# Mutations at the interface of an antibody Fv with ThiS

The target was ThiS, a sulfur carrier protein from Desulfobulbales. Its binding site spanned several strands and their adjoining loops, combining a hydrophobic patch with charged side chains. All structures and binding outcomes described here were computed, not measured.

Target sequence: MEIYINGKPEETGPSNIHQLVDKKGLKADSLVVELNRQIIKQTQWHEVHLQDGDRLELLSFVGGG

Starting Fv: VH: QVQLQQSGPRLVRPSQTLSLTCAISGDSVSTKGDTWSWIRQSPSRGLEWLGRTIYVDKWFNDYAVSVKSRITVNPDTSRNQFTLQLNSVTPEDTALYYCARFRLNEGLGYFDYWGQGTLVTVSS VL: QSALTQPASVSGSPGQSITISCTGTSSDIGSRDYVSWYQQHPDKAPKVLLYDVSERASGVSSRFSGSKSGNTASLTISGLQAEDQADYHCSSLDDKGRQVFGGGTKLTVL

Folding the sequences together gives this model.
Amino acid sequence: MEIYINGKPEETGPSNIHQLVDKKGLKADSLVVELNRQIIKQTQWHEVHLQDGDRLELLSFVGGG
Amino acid sequence: QVQLQQSGPRLVRPSQTLSLTCAISGDSVSTKGDTWSWIRQSPSRGLEWLGRTIYVDKWFNDYAVSVKSRITVNPDTSRNQFTLQLNSVTPEDTALYYCARFRLNEGLGYFDYWGQGTLVTVSS
Amino acid sequence: QSALTQPASVSGSPGQSITISCTGTSSDIGSRDYVSWYQQHPDKAPKVLLYDVSERASGVSSRFSGSKSGNTASLTISGLQAEDQADYHCSSLDDKGRQVFGGGTKLTVL
Repeated sequence: MEIYINGKPEETGPSNIHQLVDKKGLKADSLVVELNRQIIKQTQWHEVHLQDGDRLELLSFVGGG
Repeated sequence: QVQLQQSGPRLVRPSQTLSLTCAISGDSVSTKGDTWSWIRQSPSRGLEWLGRTIYVDKWFNDYAVSVKSRITVNPDTSRNQFTLQLNSVTPEDTALYYCARFRLNEGLGYFDYWGQGTLVTVSS
Repeated sequence: QSALTQPASVSGSPGQSITISCTGTSSDIGSRDYVSWYQQHPDKAPKVLLYDVSERASGVSSRFSGSKSGNTASLTISGLQAEDQADYHCSSLDDKGRQVFGGGTKLTVL
């Protein structure tokens, strides 16, 4: 399926947000994820499955407080 | 409606810390997905985004690479405000400083509310 | 690299149309529709005109329109009026989701 990550198209297999973040090697504790203009809390990443045409913003932050 | 009211000194000596405060009314600094930013403006660089703070399930910060070693943006929920601290200033930090809101949740659109601006001069 | 390029100045006569360009890269404007435009009069904070490339903010005249093609976004002001004389700034997101601005364009209405 094709999804858009930070505006760029990427081909991916079935995945939830947690698996995607792990595959990309990103630090979960410094990342805010927005899916289709809605913020998805880290505790929900394993429950949210990506669909064809989904738009993700992976926003890297310096460790929160 | 939402209003952002800035305060802080207008003159700072080189090597000191520039500190500004942005007080928020009509919204909460901890509203999930509202991003609170500092932006500065100078004739040589135009508008320059410096950094932001956001609450999601915890507080996150992000800073422009050009200043990340010297900048801190802190929320203060008890006073409903957020602050800028920029350490070790030089004359190149002379600028008109703005605070502004950007809504991350419900769409990455635009800076919808801006403070009035604070002209900060860094000079001996 | 992350800065957006705008012309330093443009000018037009009342009643004319003018266009201000904002050129980025494939990593910001080229891949994203998060372009916004701000009008700034002297001694005032910037005020949003357009967002999401072409959407007008509340209360903004239909004389202001936006588009993009490739890595370049455009603001068009039709029926130019004296009060349109101001600085205009474009903004987008970079590949890390950080805000970036253009250098600004001074519009003179002659």

Binder residues carry the prefix H: (heavy chain) or L: (light chain), and target residues carry none. Numbering is sequential along each chain and follows no antibody scheme.

In the starting model, CDR-H2 and CDR-H3 covered the hydrophobic residues V32, I39, L59 and F61. The light chain met the loop at N6 and G7 and formed salt bridges with R37 and E57. Each trial was built on and compared with the incumbent, the best design up to that point. Mutations were carried forward only where stated.

## The CDR3 loops and the surface around I39 and L59

In trial 1, the predicted binding outlook for L:G97T was neutral. The CDR-L3 glycine had only grazed L59, whereas threonine packed against it and hydrogen bonded to E57. These contacts brought no evident advantage, perhaps because the new bond only repaid the cost of removing water from the polar groups.

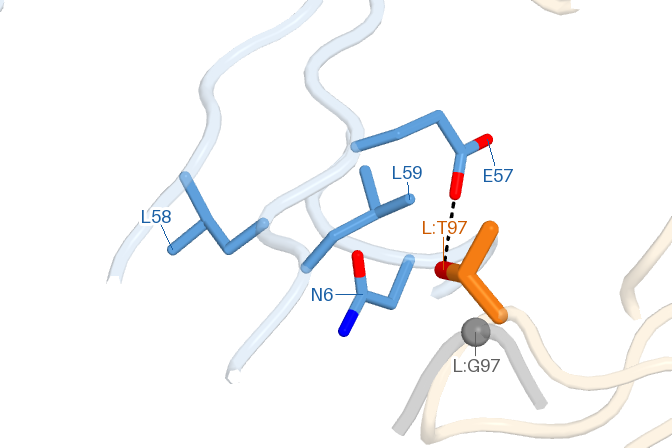
L:G97T near E57 and L59, with the old residue in gray, the new side chain in orange and target residues in blue. Each close-up shows one of several predicted models, with close polar atoms joined by dashes; a bond that most other predictions lack is treated as absent in the text.

Trial 2 assessed H:G109Y, and the binder was predicted to outperform the incumbent by a wide margin. Glycine at this CDR-H3 position had made no lasting contact with the target. Tyrosine lay against E34 and hydrogen bonded to it, suggesting that the ring filled unused space while presenting its hydroxyl to an acidic partner. The mutation was carried forward.

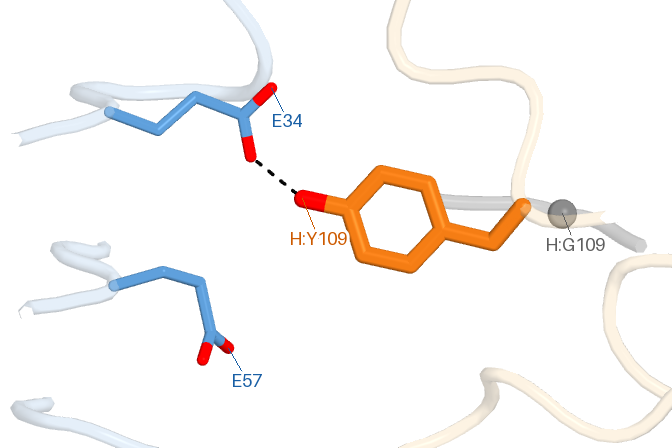
H:G109Y with target residues E34 and E57.

According to the prediction in trial 3, the H:N105L variant bound less well than the incumbent. Both asparagine and leucine rested against I39, so the contacts did not explain the decline. In the starting model, this CDR-H3 asparagine had hydrogen bonded to the I39 backbone, which a leucine side chain cannot do, but that bond was not evident in the incumbent.

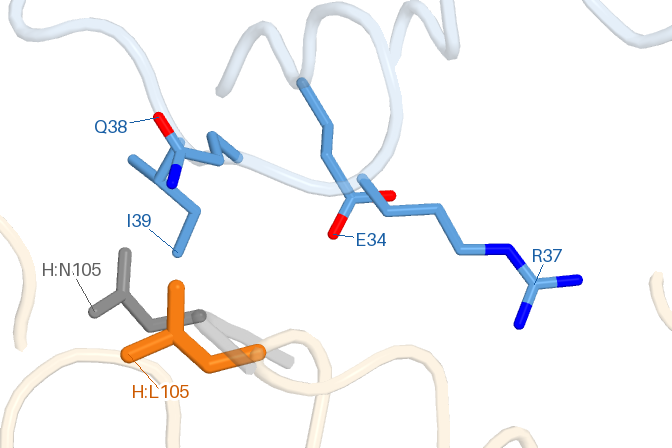
H:N105L beside E34, R37, Q38 and I39.

For H:G33L in trial 4, the result was weaker predicted binding. Leucine turned the CDR-H1 glycine's marginal contact with I39 into direct packing, but H:V56 lost its contact with I39, and H:K32 its contact with K41. The added bulk may have displaced neighbours that already fitted this surface.

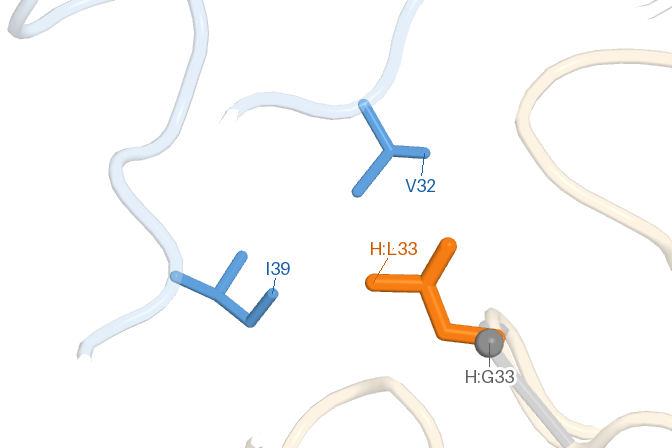
H:G33L near V32 and I39, with the previous binder superimposed on the new pose.

In the L:K96F variant of trial 5, the modelled interaction kept about the same strength. Lysine and phenylalanine alike only brushed L59 and S60, consistent with a peripheral CDR-L3 position where neither charge nor an aromatic ring mattered much. Elsewhere, the hydrogen bond from L:R32 to the N6 backbone disappeared without an apparent net penalty.

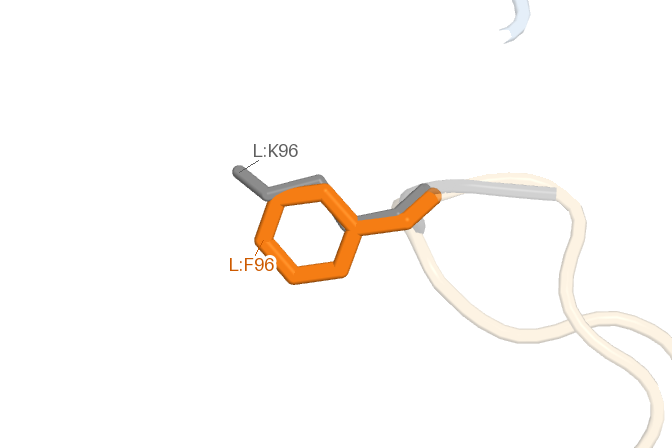
L:K96F, with no target residue near enough to be drawn.

Trial 6 evaluated L:G97M, which helped predicted binding. Where glycine had scarcely reached L59, methionine packed against both L59 and E57. Since threonine had also contacted these residues without benefit, the gain plausibly came from a longer, flexible, nonpolar side chain that fitted the strand surface more closely. This variant, which retained H:G109Y, became the incumbent.

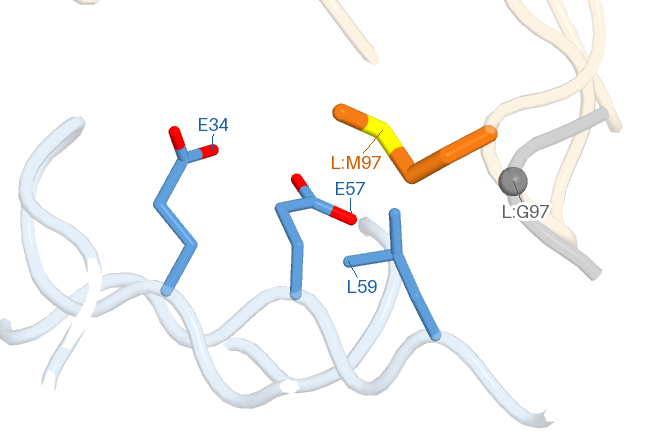
L:G97M with E34, E57 and L59.

## The CDR-L1 and CDR-H2 flanks

In trial 7, the computed binding outlook for L:S31D with L:R32S was strongly negative. L:R32 had formed a salt bridge with E57, hydrogen bonded to the N6 backbone and lain against N6, G7 and E57; serine maintained none of these contacts. L:D31 contacted K8, where L:S31 had contacted G7. L:Y34 also lost its packing against R37, and a new salt bridge between L:D33 and R55 did not compensate. Removal of the arginine was a likely cause, although this trial did not isolate it.

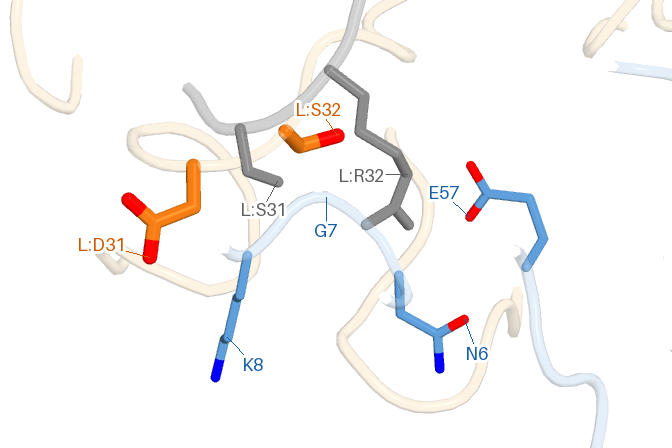
L:S31D and L:R32S near N6, G7, K8 and E57.

Trial 8 assessed H:K58Y together with H:Y109V, and the binder was predicted to fall far short of the incumbent. H:K58 had packed against D29 and hydrogen bonded to its backbone, while H:Y109 had bonded to E34 and rested against E34 and R37. The variant could not be placed reliably on the target, leaving its contacts unknown. Valine lacks the reach and hydroxyl of tyrosine, but either mutation could have contributed.

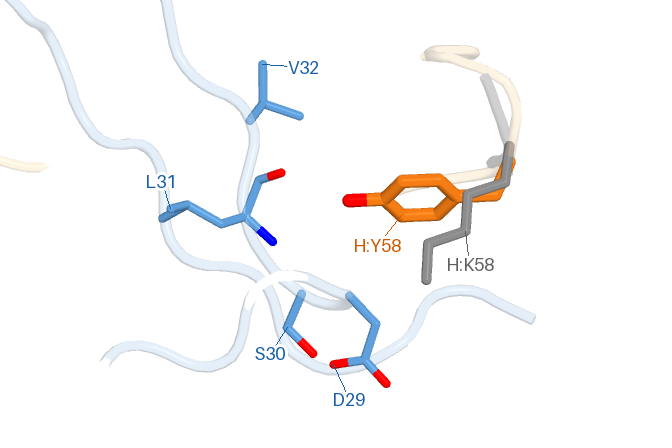
H:K58Y near D29, S30, L31 and V32, with the variant superimposed on the earlier design's pose.

According to the prediction in trial 9, the variant combining H:R52Y and H:F60K bound worse than the incumbent. H:Y52 packed against F61, which the arginine had hardly touched. H:K60 kept the phenylalanine's contacts with V32 and F61, lost the one with S30 and added a hydrogen bond to the L31 backbone. Placing a charge on this hydrophobic patch may have outweighed the new contacts, though the two effects were not separated.

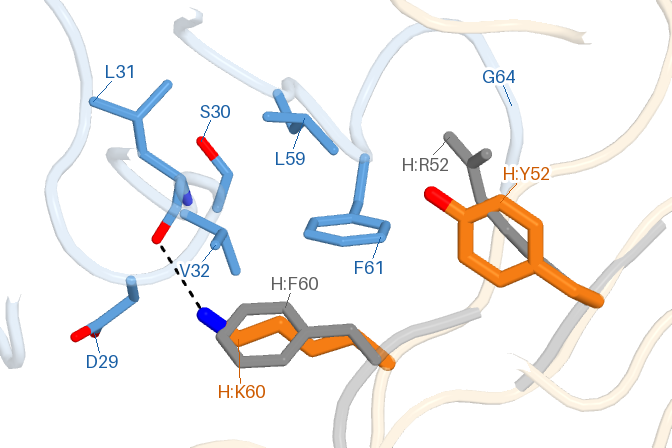
H:R52Y and H:F60K with surrounding target residues, including S30, L31, V32 and F61.

## Around R37, I39 and E57

For L:Y34E in trial 10, the result was much weaker predicted binding. The CDR-L1 tyrosine had packed against R37 and E57 and hydrogen bonded to the latter. Glutamate formed a salt bridge with R37 but also brought its negative charge close to E57. In addition, L:S31 lost its packing against G7, as did L:R32 against N6 and G7. Repulsion from E57 probably unsettled the loop despite the favorable pairing with R37.

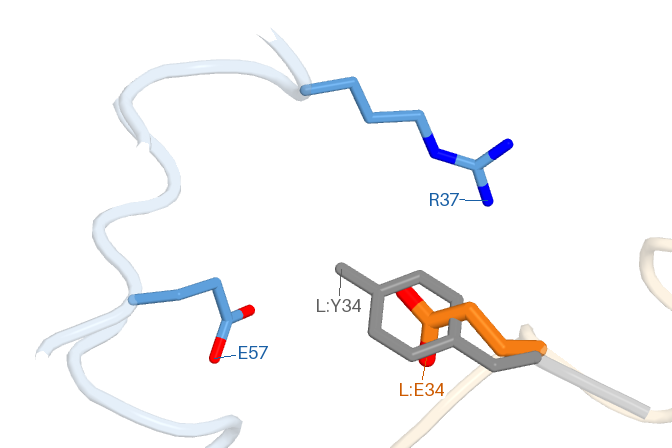
L:Y34E with R37 and E57.

In the L:Y34L variant of trial 11, the modelled interaction was weakened. Leucine made only glancing contact with R37 and lost both the packing and the hydrogen bond with E57. The penalty was smaller than for glutamate, suggesting that losing the tyrosine was costly in itself and that a negative charge added to the cost.

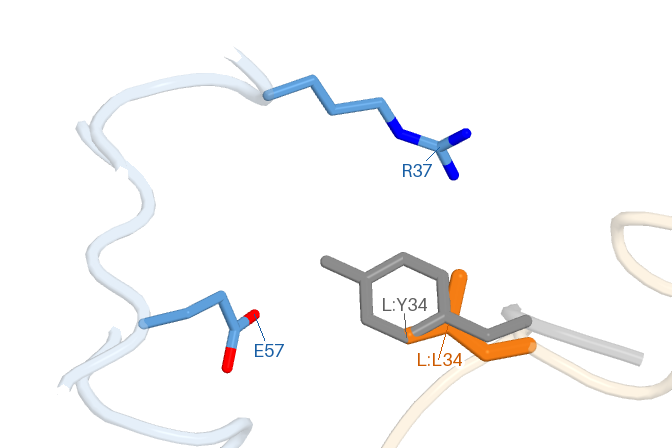
L:Y34L beside R37 and E57.

Trial 12 evaluated H:D57T with L:M97Y, which severely hurt predicted binding. In the incumbent, H:D57 in CDR-H2 had only skimmed Q42, whereas L:M97 had packed against E57 and L59. No dependable binding geometry emerged for the variant. A rigid ring may have fitted poorly where methionine could bend, but a role for the lost aspartate could not be excluded.

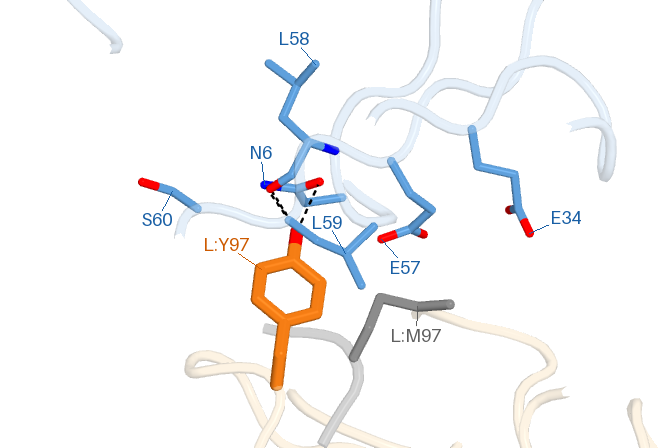
L:M97Y with nearby target residues, including E34, E57 and L59.

In trial 13, the predicted binding outlook for H:N105I was negative. Isoleucine gave up the asparagine's packing against I39 and made only slight contact with E34. Leucine had kept the I39 contact and still fared worse than asparagine, so lost packing could not explain both results. The small polar residue may instead have suited the conformation or solvent exposure of CDR-H3.

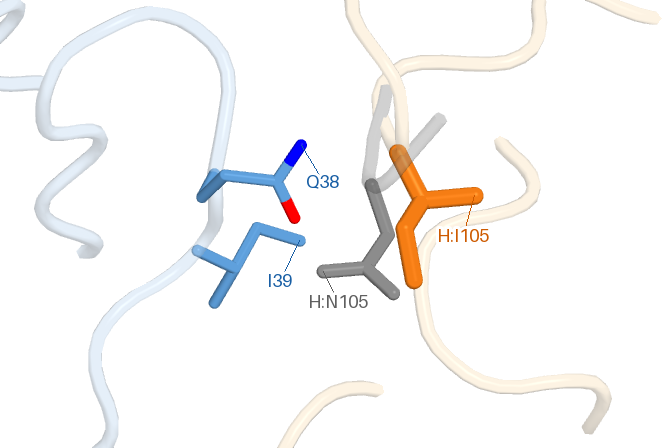
H:N105I near Q38 and I39.

## The interface margins near N6 and K41

Trial 14 assessed L:R32Q, and the binder was predicted to underperform the incumbent markedly. Glutamine preserved the hydrogen bond to the N6 backbone and the packing against N6 and G7, but lost the salt bridge and packing with E57. L:S31 also came away from G7. Together with the tolerated loss of the N6 bond in trial 5, this pointed to engagement of E57 as the arginine's main contribution.

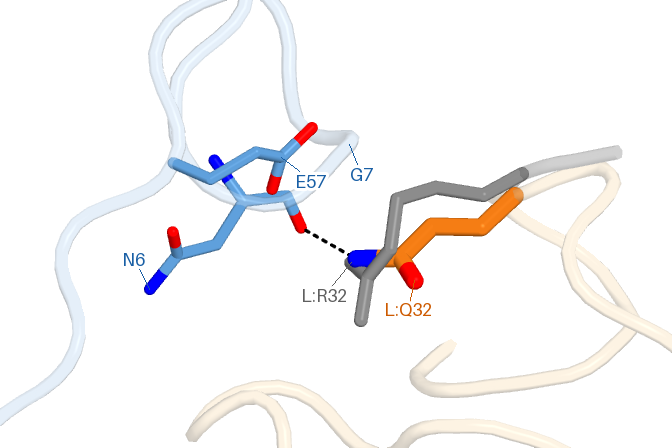
L:R32Q with N6, G7 and E57.

According to the prediction in trial 15, the L:R32D variant bound far worse than the incumbent. Its placement was too uncertain for contacts to be assigned. Aspartate is much shorter than arginine and would be expected to repel E57, its predecessor's salt-bridge partner. The serine, glutamine and aspartate variants were all consistent with a need for a long, positively charged side chain here.

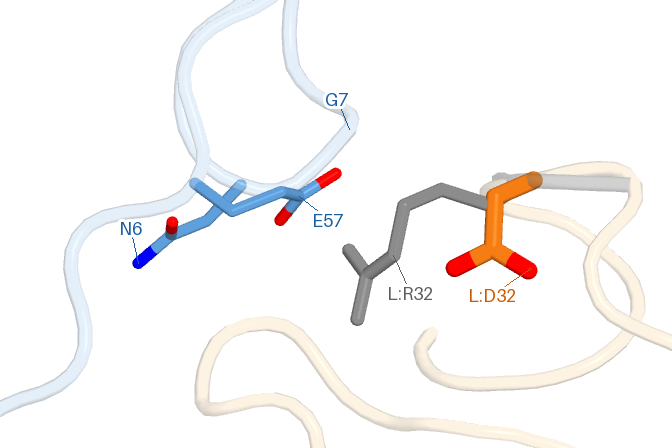
L:R32D near N6, G7 and E57, with the variant superimposed on the earlier design's pose.

For H:K32D with H:N61T in trial 16, the result was stronger predicted binding. H:K32 had lain against I39 and the similarly charged K41, whereas aspartate formed a salt bridge with K41. H:D57 also gained packing and a salt bridge with that lysine. The CDR-H2 mutation exchanged faint contacts with F61, V62 and G64 for faint contacts with F61 and G63. Replacing repulsion with attraction was the likelier explanation, although neither mutation was tested alone. Both were carried forward.

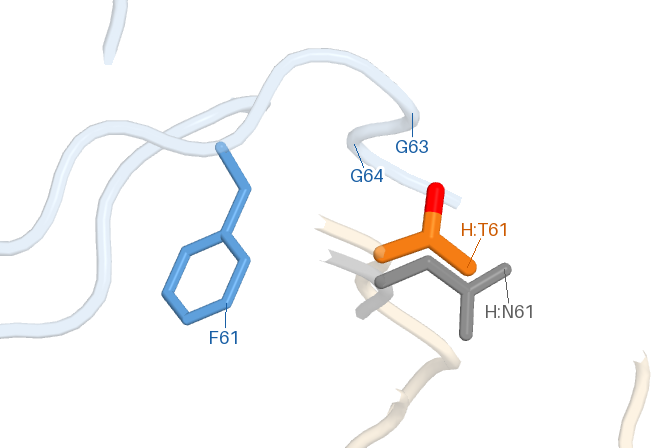
H:N61T near F61, G63 and G64.

## The complete interface

The best design overall came from trial 16 and carried H:K32D, H:N61T, H:G109Y and L:G97M. It was predicted to bind far better than the starting Fv, and its interface was modelled with moderate confidence.

Final Fv: VH: QVQLQQSGPRLVRPSQTLSLTCAISGDSVSTDGDTWSWIRQSPSRGLEWLGRTIYVDKWFTDYAVSVKSRITVNPDTSRNQFTLQLNSVTPEDTALYYCARFRLNEGLYYFDYWGQGTLVTVSS VL: QSALTQPASVSGSPGQSITISCTGTSSDIGSRDYVSWYQQHPDKAPKVLLYDVSERASGVSSRFSGSKSGNTASLTISGLQAEDQADYHCSSLDDKMRQVFGGGTKLTVL

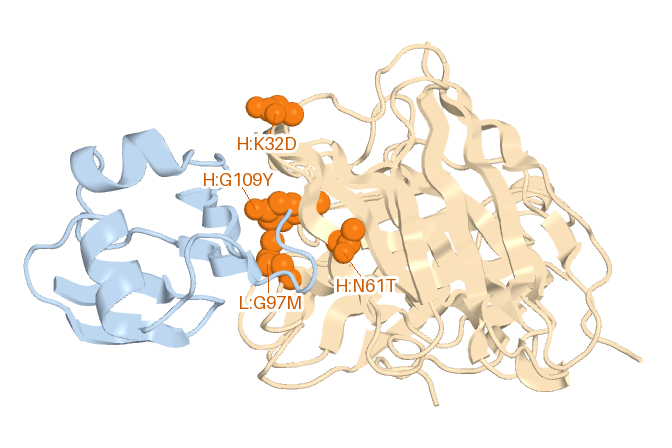
The final complex, with the target in pale blue, the binder in pale orange and side chains that differ from the start as orange spheres.

The predictions favored a binder that matched the charged cluster of E34, R37 and E57 in both shape and chemistry. This called for a long cation at L:R32 to pair with E57, and for hydrogen-bonding aromatic side chains at L:Y34 and H:Y109. Flexible, nonpolar L:M97 suited the surface of E57 and L59, while L:D52, which was never varied, paired with R37.

On the hydrophobic patch, the favored models kept H:I54, H:V56, H:F60 and H:L104 over V32, I39, L59 and F61, although none was tested individually. Asparagine was preferred at H:N105. Acidic H:D32 and H:D57 appeared to suit K41, and basic H:K58 to suit D29, on the more limited evidence of contacts and paired mutations.

The predictions argued against removing the charge of L:R32, placing acidic residues beside E57, introducing leucine-sized bulk at H:G33, or substituting branched aliphatic residues for L:Y34 or H:N105. A charge in place of H:F60 and a ring in place of L:M97 were also suspect, though neither was isolated. Overall, the predictions favored added contacts that left the neighbouring packing and charge pairs intact.